Client: One arginine stands out on this face of protein CbbY from Cereibacter sphaeroides, where two helices of a 67-residue minibinder meet it.

The target sequence is: MIEAILFDVDGTLAETEELHRRAFNETFAALGVDWFWDREEYRELLTTTGGKERIARFLRHQKGDPAPLPIADIHRAKTERFVALMAEGEIALRPGIADLIAEAKRAGIRLAVATTTSLPNVEALCRACFGHPAREIFDVIAAGDMVAEKKPSPDIYRLALRELDVPPERAVALEDSLNGLRAAKGAGLRCIVSPGFYTRHEEFAGADRLLDSFAELGGLAGLDLTAPVA

The starting binder is: MSEKKIEELRELIVSLLMMFGYSEKEAKDIVKKDKKKAKKIFKEESPAAYELLVKVFGKEAVEEYLN

Folding the sequences together gives this model.
Amino acid sequence: MIEAILFDVDGTLAETEELHRRAFNETFAALGVDWFWDREEYRELLTTTGGKERIARFLRHQKGDPAPLPIADIHRAKTERFVALMAEGEIALRPGIADLIAEAKRAGIRLAVATTTSLPNVEALCRACFGHPAREIFDVIAAGDMVAEKKPSPDIYRLALRELDVPPERAVALEDSLNGLRAAKGAGLRCIVSPGFYTRHEEFAGADRLLDSFAELGGLAGLDLTAPVA
Amino acid sequence: MSEKKIEELRELIVSLLMMFGYSEKEAKDIVKKDKKKAKKIFKEESPAAYELLVKVFGKEAVEEYLN
Repeated sequence: MIEAILFDVDGTLAETEELHRRAFNETFAALGVDWFWDREEYRELLTTTGGKERIARFLRHQKGDPAPLPIADIHRAKTERFVALMAEGEIALRPGIADLIAEAKRAGIRLAVATTTSLPNVEALCRACFGHPAREIFDVIAAGDMVAEKKPSPDIYRLALRELDVPPERAVALEDSLNGLRAAKGAGLRCIVSPGFYTRHEEFAGADRLLDSFAELGGLAGLDLTAPVA
Repeated sequence: MSEKKIEELRELIVSLLMMFGYSEKEAKDIVKKDKKKAKKIFKEESPAAYELLVKVFGKEAVEEYLN
């Protein structure tokens, strides 16, 4: 009965923010500064949009070594390290995602992404993880620069549903975060949540399923959230 | 290399350039009009982008495209 699956990207398809944090920390070490972003500090920094802006925020509030380069150059070095980590195979789809996508494609179920990240980031991730362009994996790509308001606004999910031409009751969203859950529910979607590294402390009231891992989903059968009780 | 593979390679190059701060227009112009500049960027400024291209498409295809 499900006709489409809509995926969040960051934290849902892959732990991309963990790779970003690793790239930042490895860059800091290579620059010889005493900066280190553990997961707790990075979680706080993630409330600021943009990698350069996160470095700027960090520098305003900490008393360690001064910046050895302009912020833009630190961020360029981090981007180099991030791309190197992807080339080295240090990014992988979360458990269960590859199998679900393969099963859905065999069944003729359409796939979309609904993400706050940019199109270039989606493309790079798909190339690194699948070896294919995003458009060969996903029928619809709704990225953050395509809507004015980010999650928890439902707009990115409404865009994806409109481009799929599928009513929300015949689709399901996969998410890792409360903001993503709220966005999906606001678009009328049922939403299965598996928290990532940076969202496991959140509370997911309203999730149609809450899983420790998408490997626990049970394939396409696990998407049937509408089976009535006789 | 097929026309489909050439387009996929071009698209990944554009995405990588944008990750390093080029606008979409700048990235597309570089790839379409100035492969020597793209080669220089990847050789000198962004060797990791070259490594990712090689991982996805193979060294021979990437070098053939950028020459």

Consultant: That is target Arg127, touched by binder Glu8 and Leu12 from helix 1 and Val56 from helix 4. Every structure and outcome here is computed, from predicted complexes judged at their interface, and none is measured.

Client: Is binding to the target preserved in the binder's p.Phe20Leu mutant?

Consultant: No, predicted binding is greatly reduced relative to the parent sequence, meaning the best design so far. Phe20, on helix 1, rests against target Thr79, Glu80 and Val83. Leucine loses that packing and makes only a backbone hydrogen bond to target Arg76. Binder Met19 picks up Thr79 and Val83, but apparently cannot replace the broad aromatic ring.

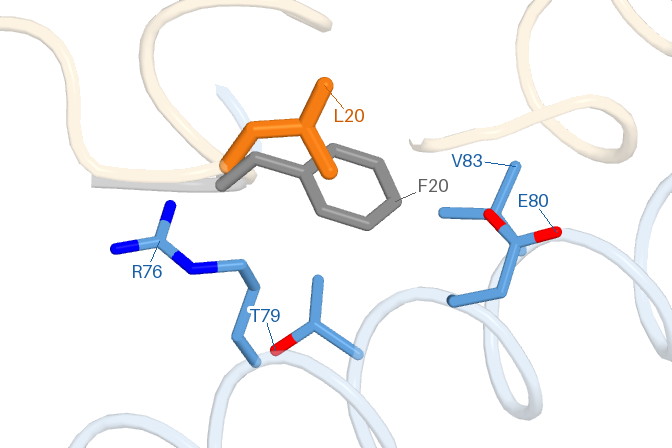
Binder p.Phe20Leu, old side chain gray and new orange, with target Arg76, Thr79, Glu80 and Val83 in blue. In every panel, a dashed line is a polar contact in that particular model; a bond that most other predictions lack is treated as absent in the text.

Client: Is the p.Glu8Asp mutant going to bind worse?

Consultant: No, about equally in the prediction, and the parent sequence stays. The shorter acid keeps the backbone hydrogen bond to target Arg127, loses contact with target Pro133, and moves its salt bridge from Arg127 to target Arg135. One charge pair may simply stand in for another.

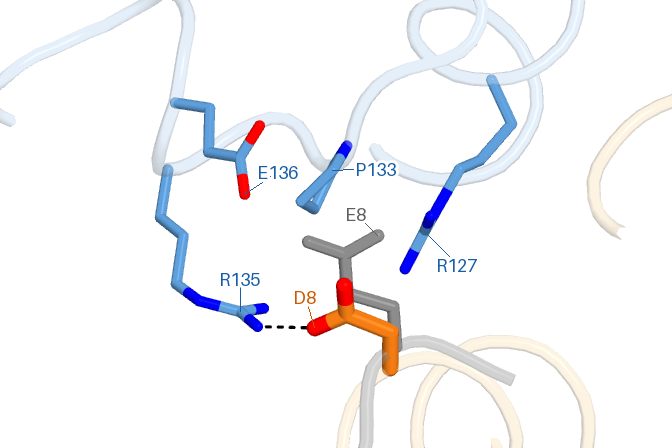
Binder p.Glu8Asp with target Arg127, Pro133, Arg135 and Glu136.

Client: Categorise p.Val56Trp: affinity-enhancing, affinity-reducing or affinity-neutral.

Consultant: Affinity-reducing, as modelled. Tryptophan keeps valine's contact with target Arg127 and adds Ala128, but binder Met19, Ala48 and Leu52 lose their packing against target Phe82, Glu80 and Met86, respectively. The bulky ring may disturb the fit further along the interface.

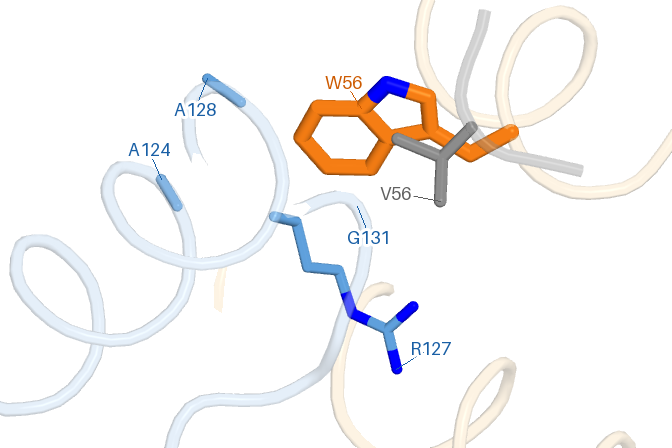
Binder p.Val56Trp with target Ala124, Arg127, Ala128 and Gly131.

Client: True or false: p.Glu45Arg binds less tightly than the parent sequence.

Consultant: True, it is predicted to bind far less tightly. Glu45, on helix 3, only grazes target Arg76 and Glu80. The mutant cannot be placed reliably on the target, so there are no new contacts to read. Repulsion between the added positive charge and Arg76 is one possible cause.

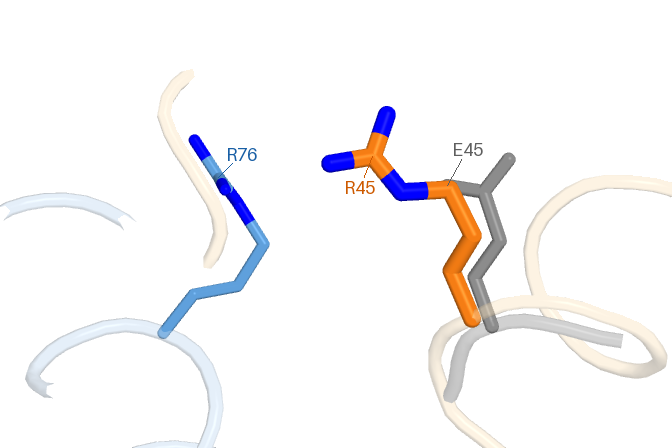
Binder p.Glu45Arg with target Arg76.

Client: Is p.Phe20Arg a favourable change for binding?

Consultant: No, the prediction is strongly unfavourable. Phenylalanine covers target Thr79, Glu80 and Val83, whereas arginine yields no trustworthy arrangement of the complex. Burying a charge beside nonpolar Val83 is probably costly, even with acidic Glu80 nearby.

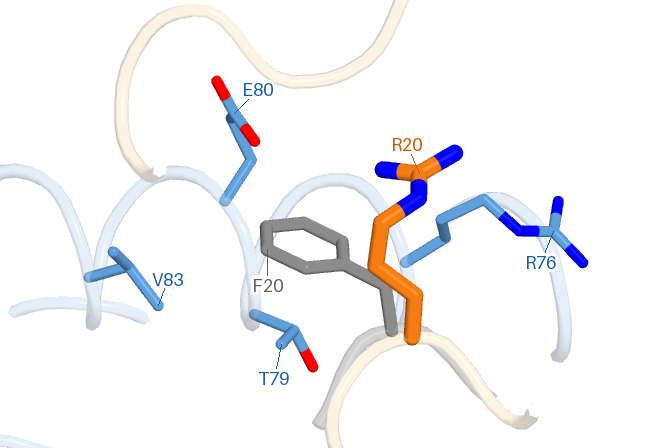
Binder p.Phe20Arg with target Arg76, Thr79, Glu80 and Val83.

Client: Is binding preserved in p.Met18Ile/p.Val56Tyr?

Consultant: No, it is expected to fall sharply. On helix 1, Ile18 touches target Pro120 as methionine does. Tyr56 stays against target Arg127 and hydrogen-bonds to the backbone there and at Ala128. However, binder Glu11 loses its salt bridge to target Arg135, and binder Met19 and Leu52 leave target Phe82 and Met86. Those packing losses echo the tryptophan mutant, though neither substitution can be blamed alone.

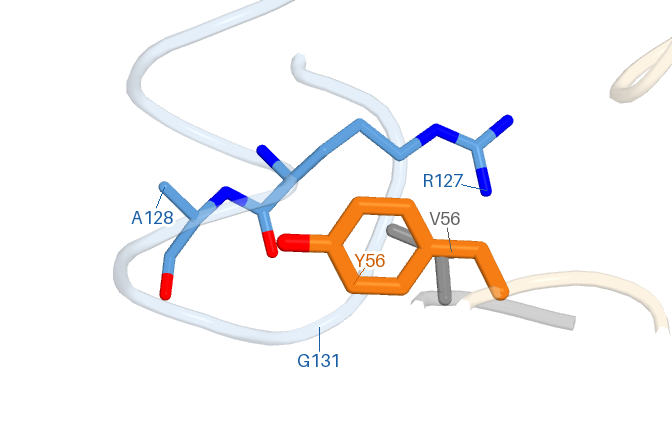
Binder p.Val56Tyr with target Arg127, Ala128 and Gly131.

Client: Is p.Glu8Tyr/p.Met18Val going to bind worse?

Consultant: Yes, far worse by prediction. Tyr8 gives up glutamate's bonds to target Arg127, lying instead against target Leu119 and Glu123 and hydrogen-bonding to the latter. Val18 has no stable hold on target Pro120. The whole binder shifts, and the salt bridges from binder Lys4 and Glu11 to target Glu136 and Arg135 disappear. These charge pairs may help position helix 1, but the two substitutions' effects cannot be separated.

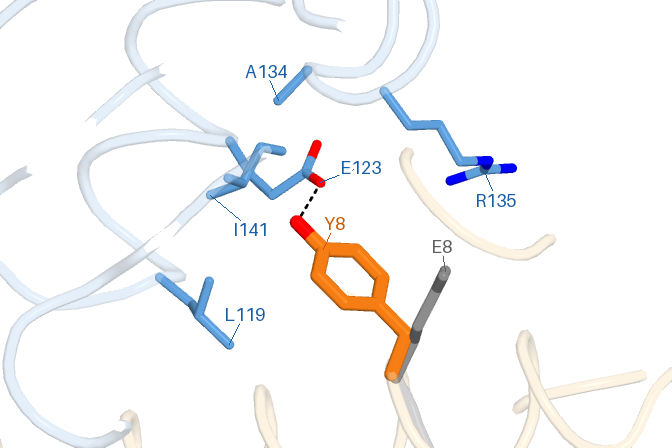
Binder p.Glu8Tyr, the old binder overlaid on the new pose, with target Leu119, Glu123, Ala134, Arg135 and Ile141.

Client: Does p.Ala48Pro enhance affinity, reduce it or leave it alone?

Consultant: It greatly reduces computed affinity. Ala48, early in helix 4, nestles against target Glu80, Val83 and Ala84 and makes a backbone hydrogen bond to Glu80. Proline keeps the packing but lacks the amide hydrogen such a bond needs, which likely explains much of the drop. Binder Phe20 also loses target Val83, and binder Pro47 loses Glu80.

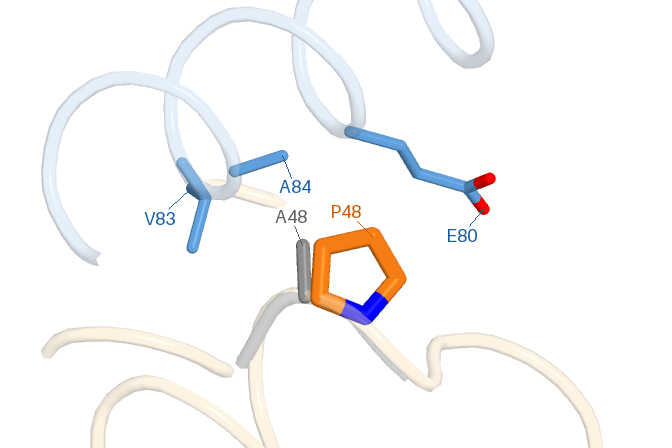
Binder p.Ala48Pro with target Glu80, Val83 and Ala84.

Client: True or false: p.Lys32Glu/p.Glu51Arg binds less tightly than the parent sequence.

Consultant: False; it is predicted to bind more tightly, and it becomes the parent sequence. Position 32, on helix 2, makes no lasting target contact either way. On helix 4, Glu51 puts a negative charge close to target Glu88, while arginine merely brushes that residue, Ala84 and Ala87. Relief of repulsion is a plausible reason, although a contribution from Glu32 cannot be excluded.

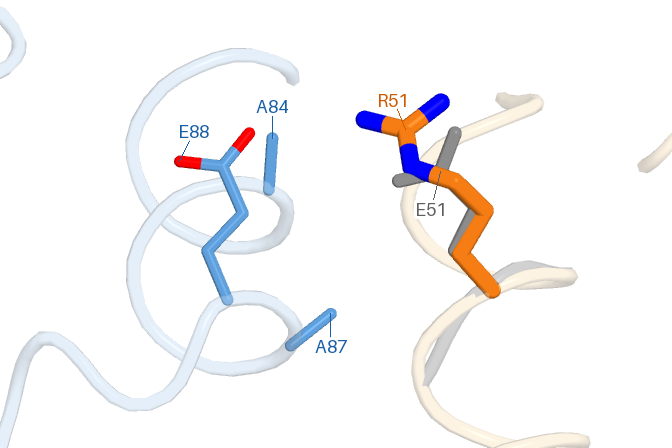
Binder p.Glu51Arg with target Ala84, Ala87 and Glu88.

Client: Is p.Phe42Leu/p.Glu45Asp a favourable change?

Consultant: Yes, favourable as modelled, and both substitutions are carried forward. Position 42, on helix 3, has no stable target contact before or after. In the parent sequence Glu45 now forms a salt bridge with target Arg76, whereas the shorter aspartate only skims target Glu80. The contacts do not explain this gain.

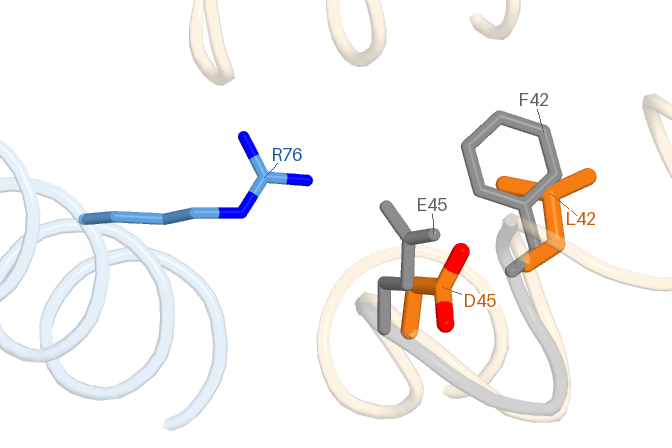
Binder p.Phe42Leu/p.Glu45Asp with target Arg76.

Client: Is binding preserved in p.Ile13Met/p.Met18Gln?

Consultant: Yes, predicted binding is essentially preserved, and the parent sequence stays. Neither residue at position 13, on helix 1, engages the target steadily, and Gln18 keeps methionine's contact with target Pro120. Other changes may cancel out: binder Glu8 switches its salt bridge from target Arg127 to Arg135, binder Asp45 and Ser46 gain hydrogen bonds, and binder Phe20 and Pro47 lose some packing.

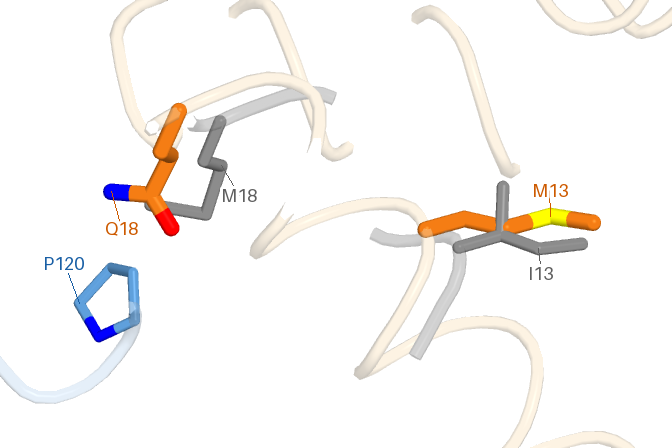
Binder p.Ile13Met/p.Met18Gln with target Pro120.

Client: Is p.Glu11Asp/p.Phe20His going to bind worse?

Consultant: Yes, much worse in the model. The shorter Asp11, on helix 1, loses the salt bridge to target Arg135, though binder Glu7 takes it up. His20 keeps the contact with target Thr79 and the backbone hydrogen bond to target Arg76 that Phe20 now makes. It trades packing on target Glu80 for a hydrogen bond and loses Val83. A polar ring may suit this patch poorly, but Asp11 could share the responsibility.

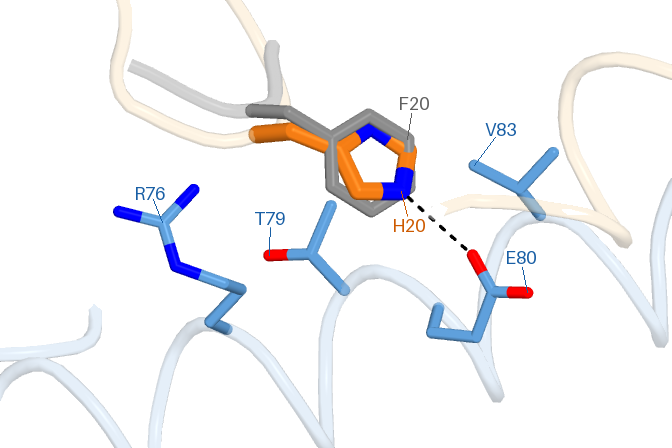
Binder p.Phe20His with target Arg76, Thr79, Glu80 and Val83.

Client: How would you categorise p.Phe20Met/p.Pro47Glu?

Consultant: Strongly affinity-reducing, by prediction. Met20 holds none of phenylalanine's target contacts, and Glu47, on helix 4, replaces proline's packing against target Glu80 with a backbone hydrogen bond. Binder Arg51 also ends up near the like charge of target Arg81. As with leucine, hydrophobicity alone seems insufficient at position 20, though the second substitution clouds that reading.

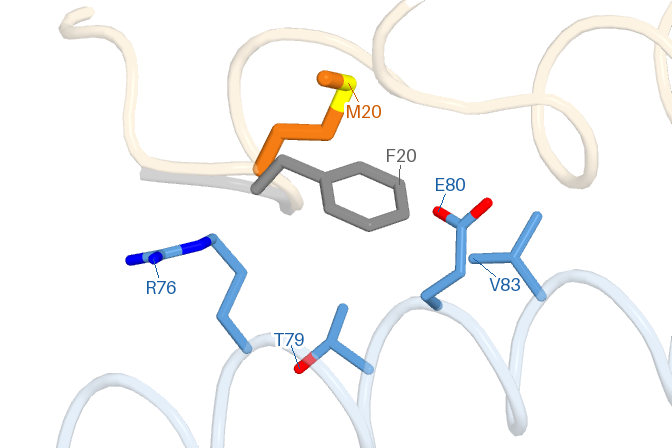
Binder p.Phe20Met with target Arg76, Thr79, Glu80 and Val83.

Client: True or false: p.Met18Gln alone binds less tightly than the parent sequence.

Consultant: False; it is expected to bind slightly more tightly, and it becomes the parent sequence. Glutamine lies against target Pro120 as methionine does, and binder Met19 gains contact with target Ala124. A similarly long, unbranched side chain with a polar tip may suit this spot, but the advantage is small and is not seen alongside p.Ile13Met.

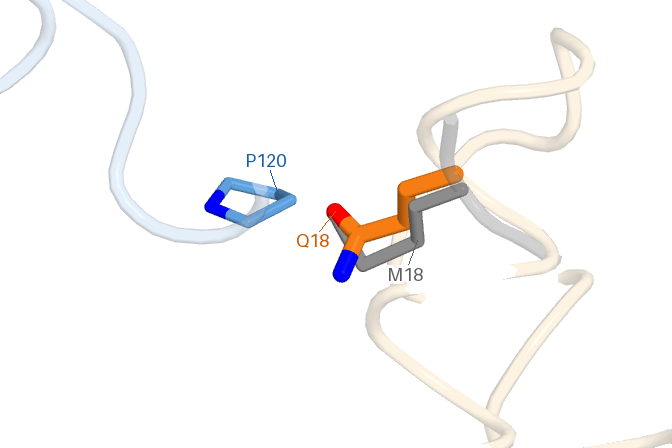
Binder p.Met18Gln with target Pro120.

Client: Is p.Lys55Arg a favourable change?

Consultant: Neutral in the prediction, neither favourable nor harmful, so lysine stays. Both long, positive side chains lean from helix 4 onto target Ala87. Elsewhere, binder Ser15 gains contact with target Glu123, while binder Leu16 and Met19 lose target Val83 and Ala124, with little apparent net effect.

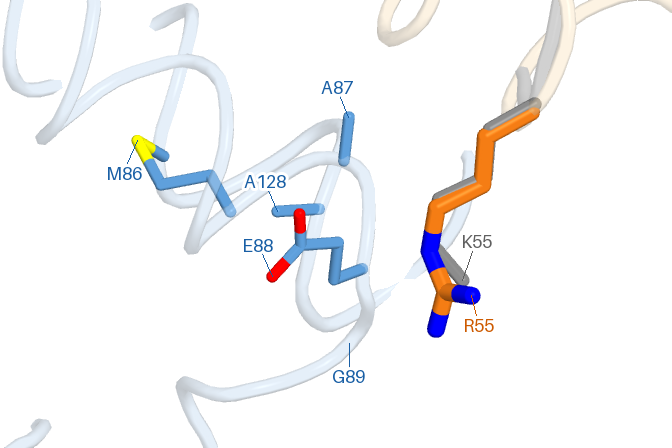
Binder p.Lys55Arg with target Met86, Ala87, Glu88, Gly89 and Ala128.

Client: Is binding preserved in p.Phe20Asn?

Consultant: No, modelled binding is greatly reduced. Asparagine gives up the packing on target Thr79, Glu80 and Val83 and hardly reaches Arg76, while binder Leu16 also loses Val83. A small polar amide presumably cannot cover the surface that the ring does.

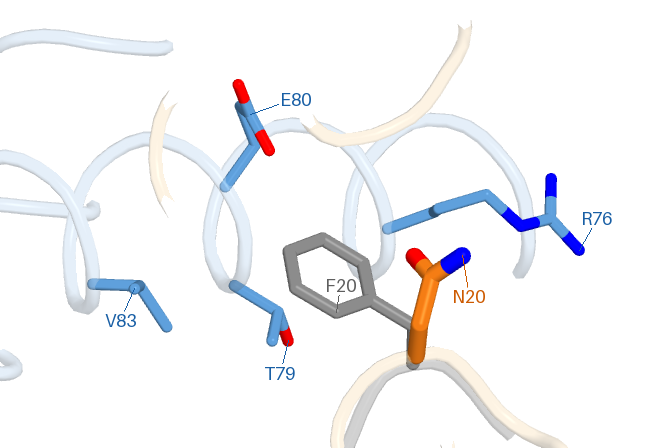
Binder p.Phe20Asn with target Arg76, Thr79, Glu80 and Val83.

Client: Is p.Ala38Leu going to bind worse?

Consultant: No, slightly better by prediction, and the substitution is kept. Position 38, on helix 3, has no persistent target contact as alanine or leucine, so the interface offers no explanation. The larger side chain might improve packing within the binder.

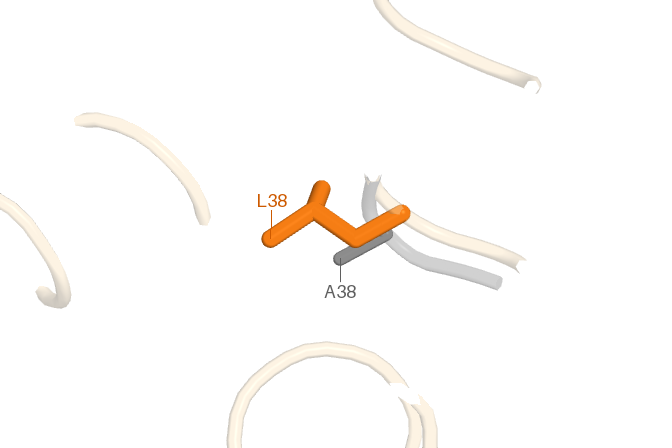
Binder p.Ala38Leu, with no target residue close enough to draw.

Client: Which design comes out best overall?

Consultant: The one carrying p.Met18Gln/p.Lys32Glu/p.Ala38Leu/p.Phe42Leu/p.Glu45Asp/p.Glu51Arg. It is predicted to bind far better than the starting binder, with a confidently modelled interface in which binder Arg51 forms a salt bridge with target Glu88.

Its sequence is: MSEKKIEELRELIVSLLQMFGYSEKEAKDIVEKDKKKLKKILKEDSPAAYRLLVKVFGKEAVEEYLN

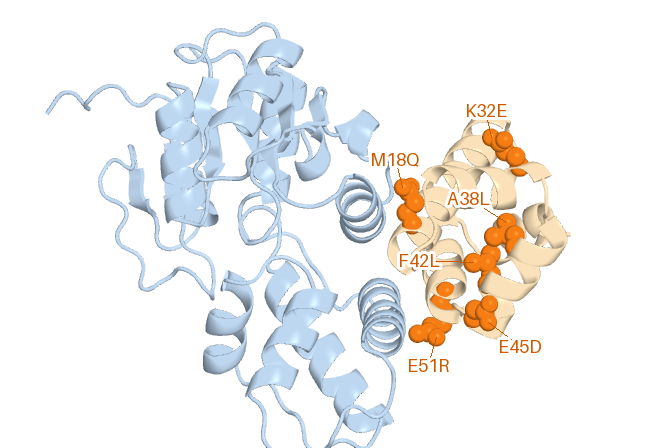
The final complex, target pale blue and binder pale orange, with side chains that differ from the start as orange spheres.

Client: What does this target want from a binder?

Consultant: The predictions favour phenylalanine at binder position 20, spread across target Arg76, Thr79, Glu80 and Val83. Nonpolar binder Leu16, Met19 and Leu52 extend that packing around target Phe82 to Ala87, and binder Ala48 supplies a small side chain and a backbone amide for Glu80. Along helix 1, the favoured designs keep acids at 8 and 11 facing target Arg127 and Arg135, Lys4 facing target Glu136, and glutamine or methionine at 18 against target Pro120. They also keep an acid at 45, a long basic residue at 55 and compact valine at 56. Arginine at 51 complements target Glu88, though its gain comes paired with another substitution, and positions off the interface, such as 38, can help slightly.

The predictions argue against replacing Phe20, and against proline at 48, arginine at 45 or a bulky aromatic at 56. In these models, a new hydrogen bond is no guarantee of a gain when existing packing is lost.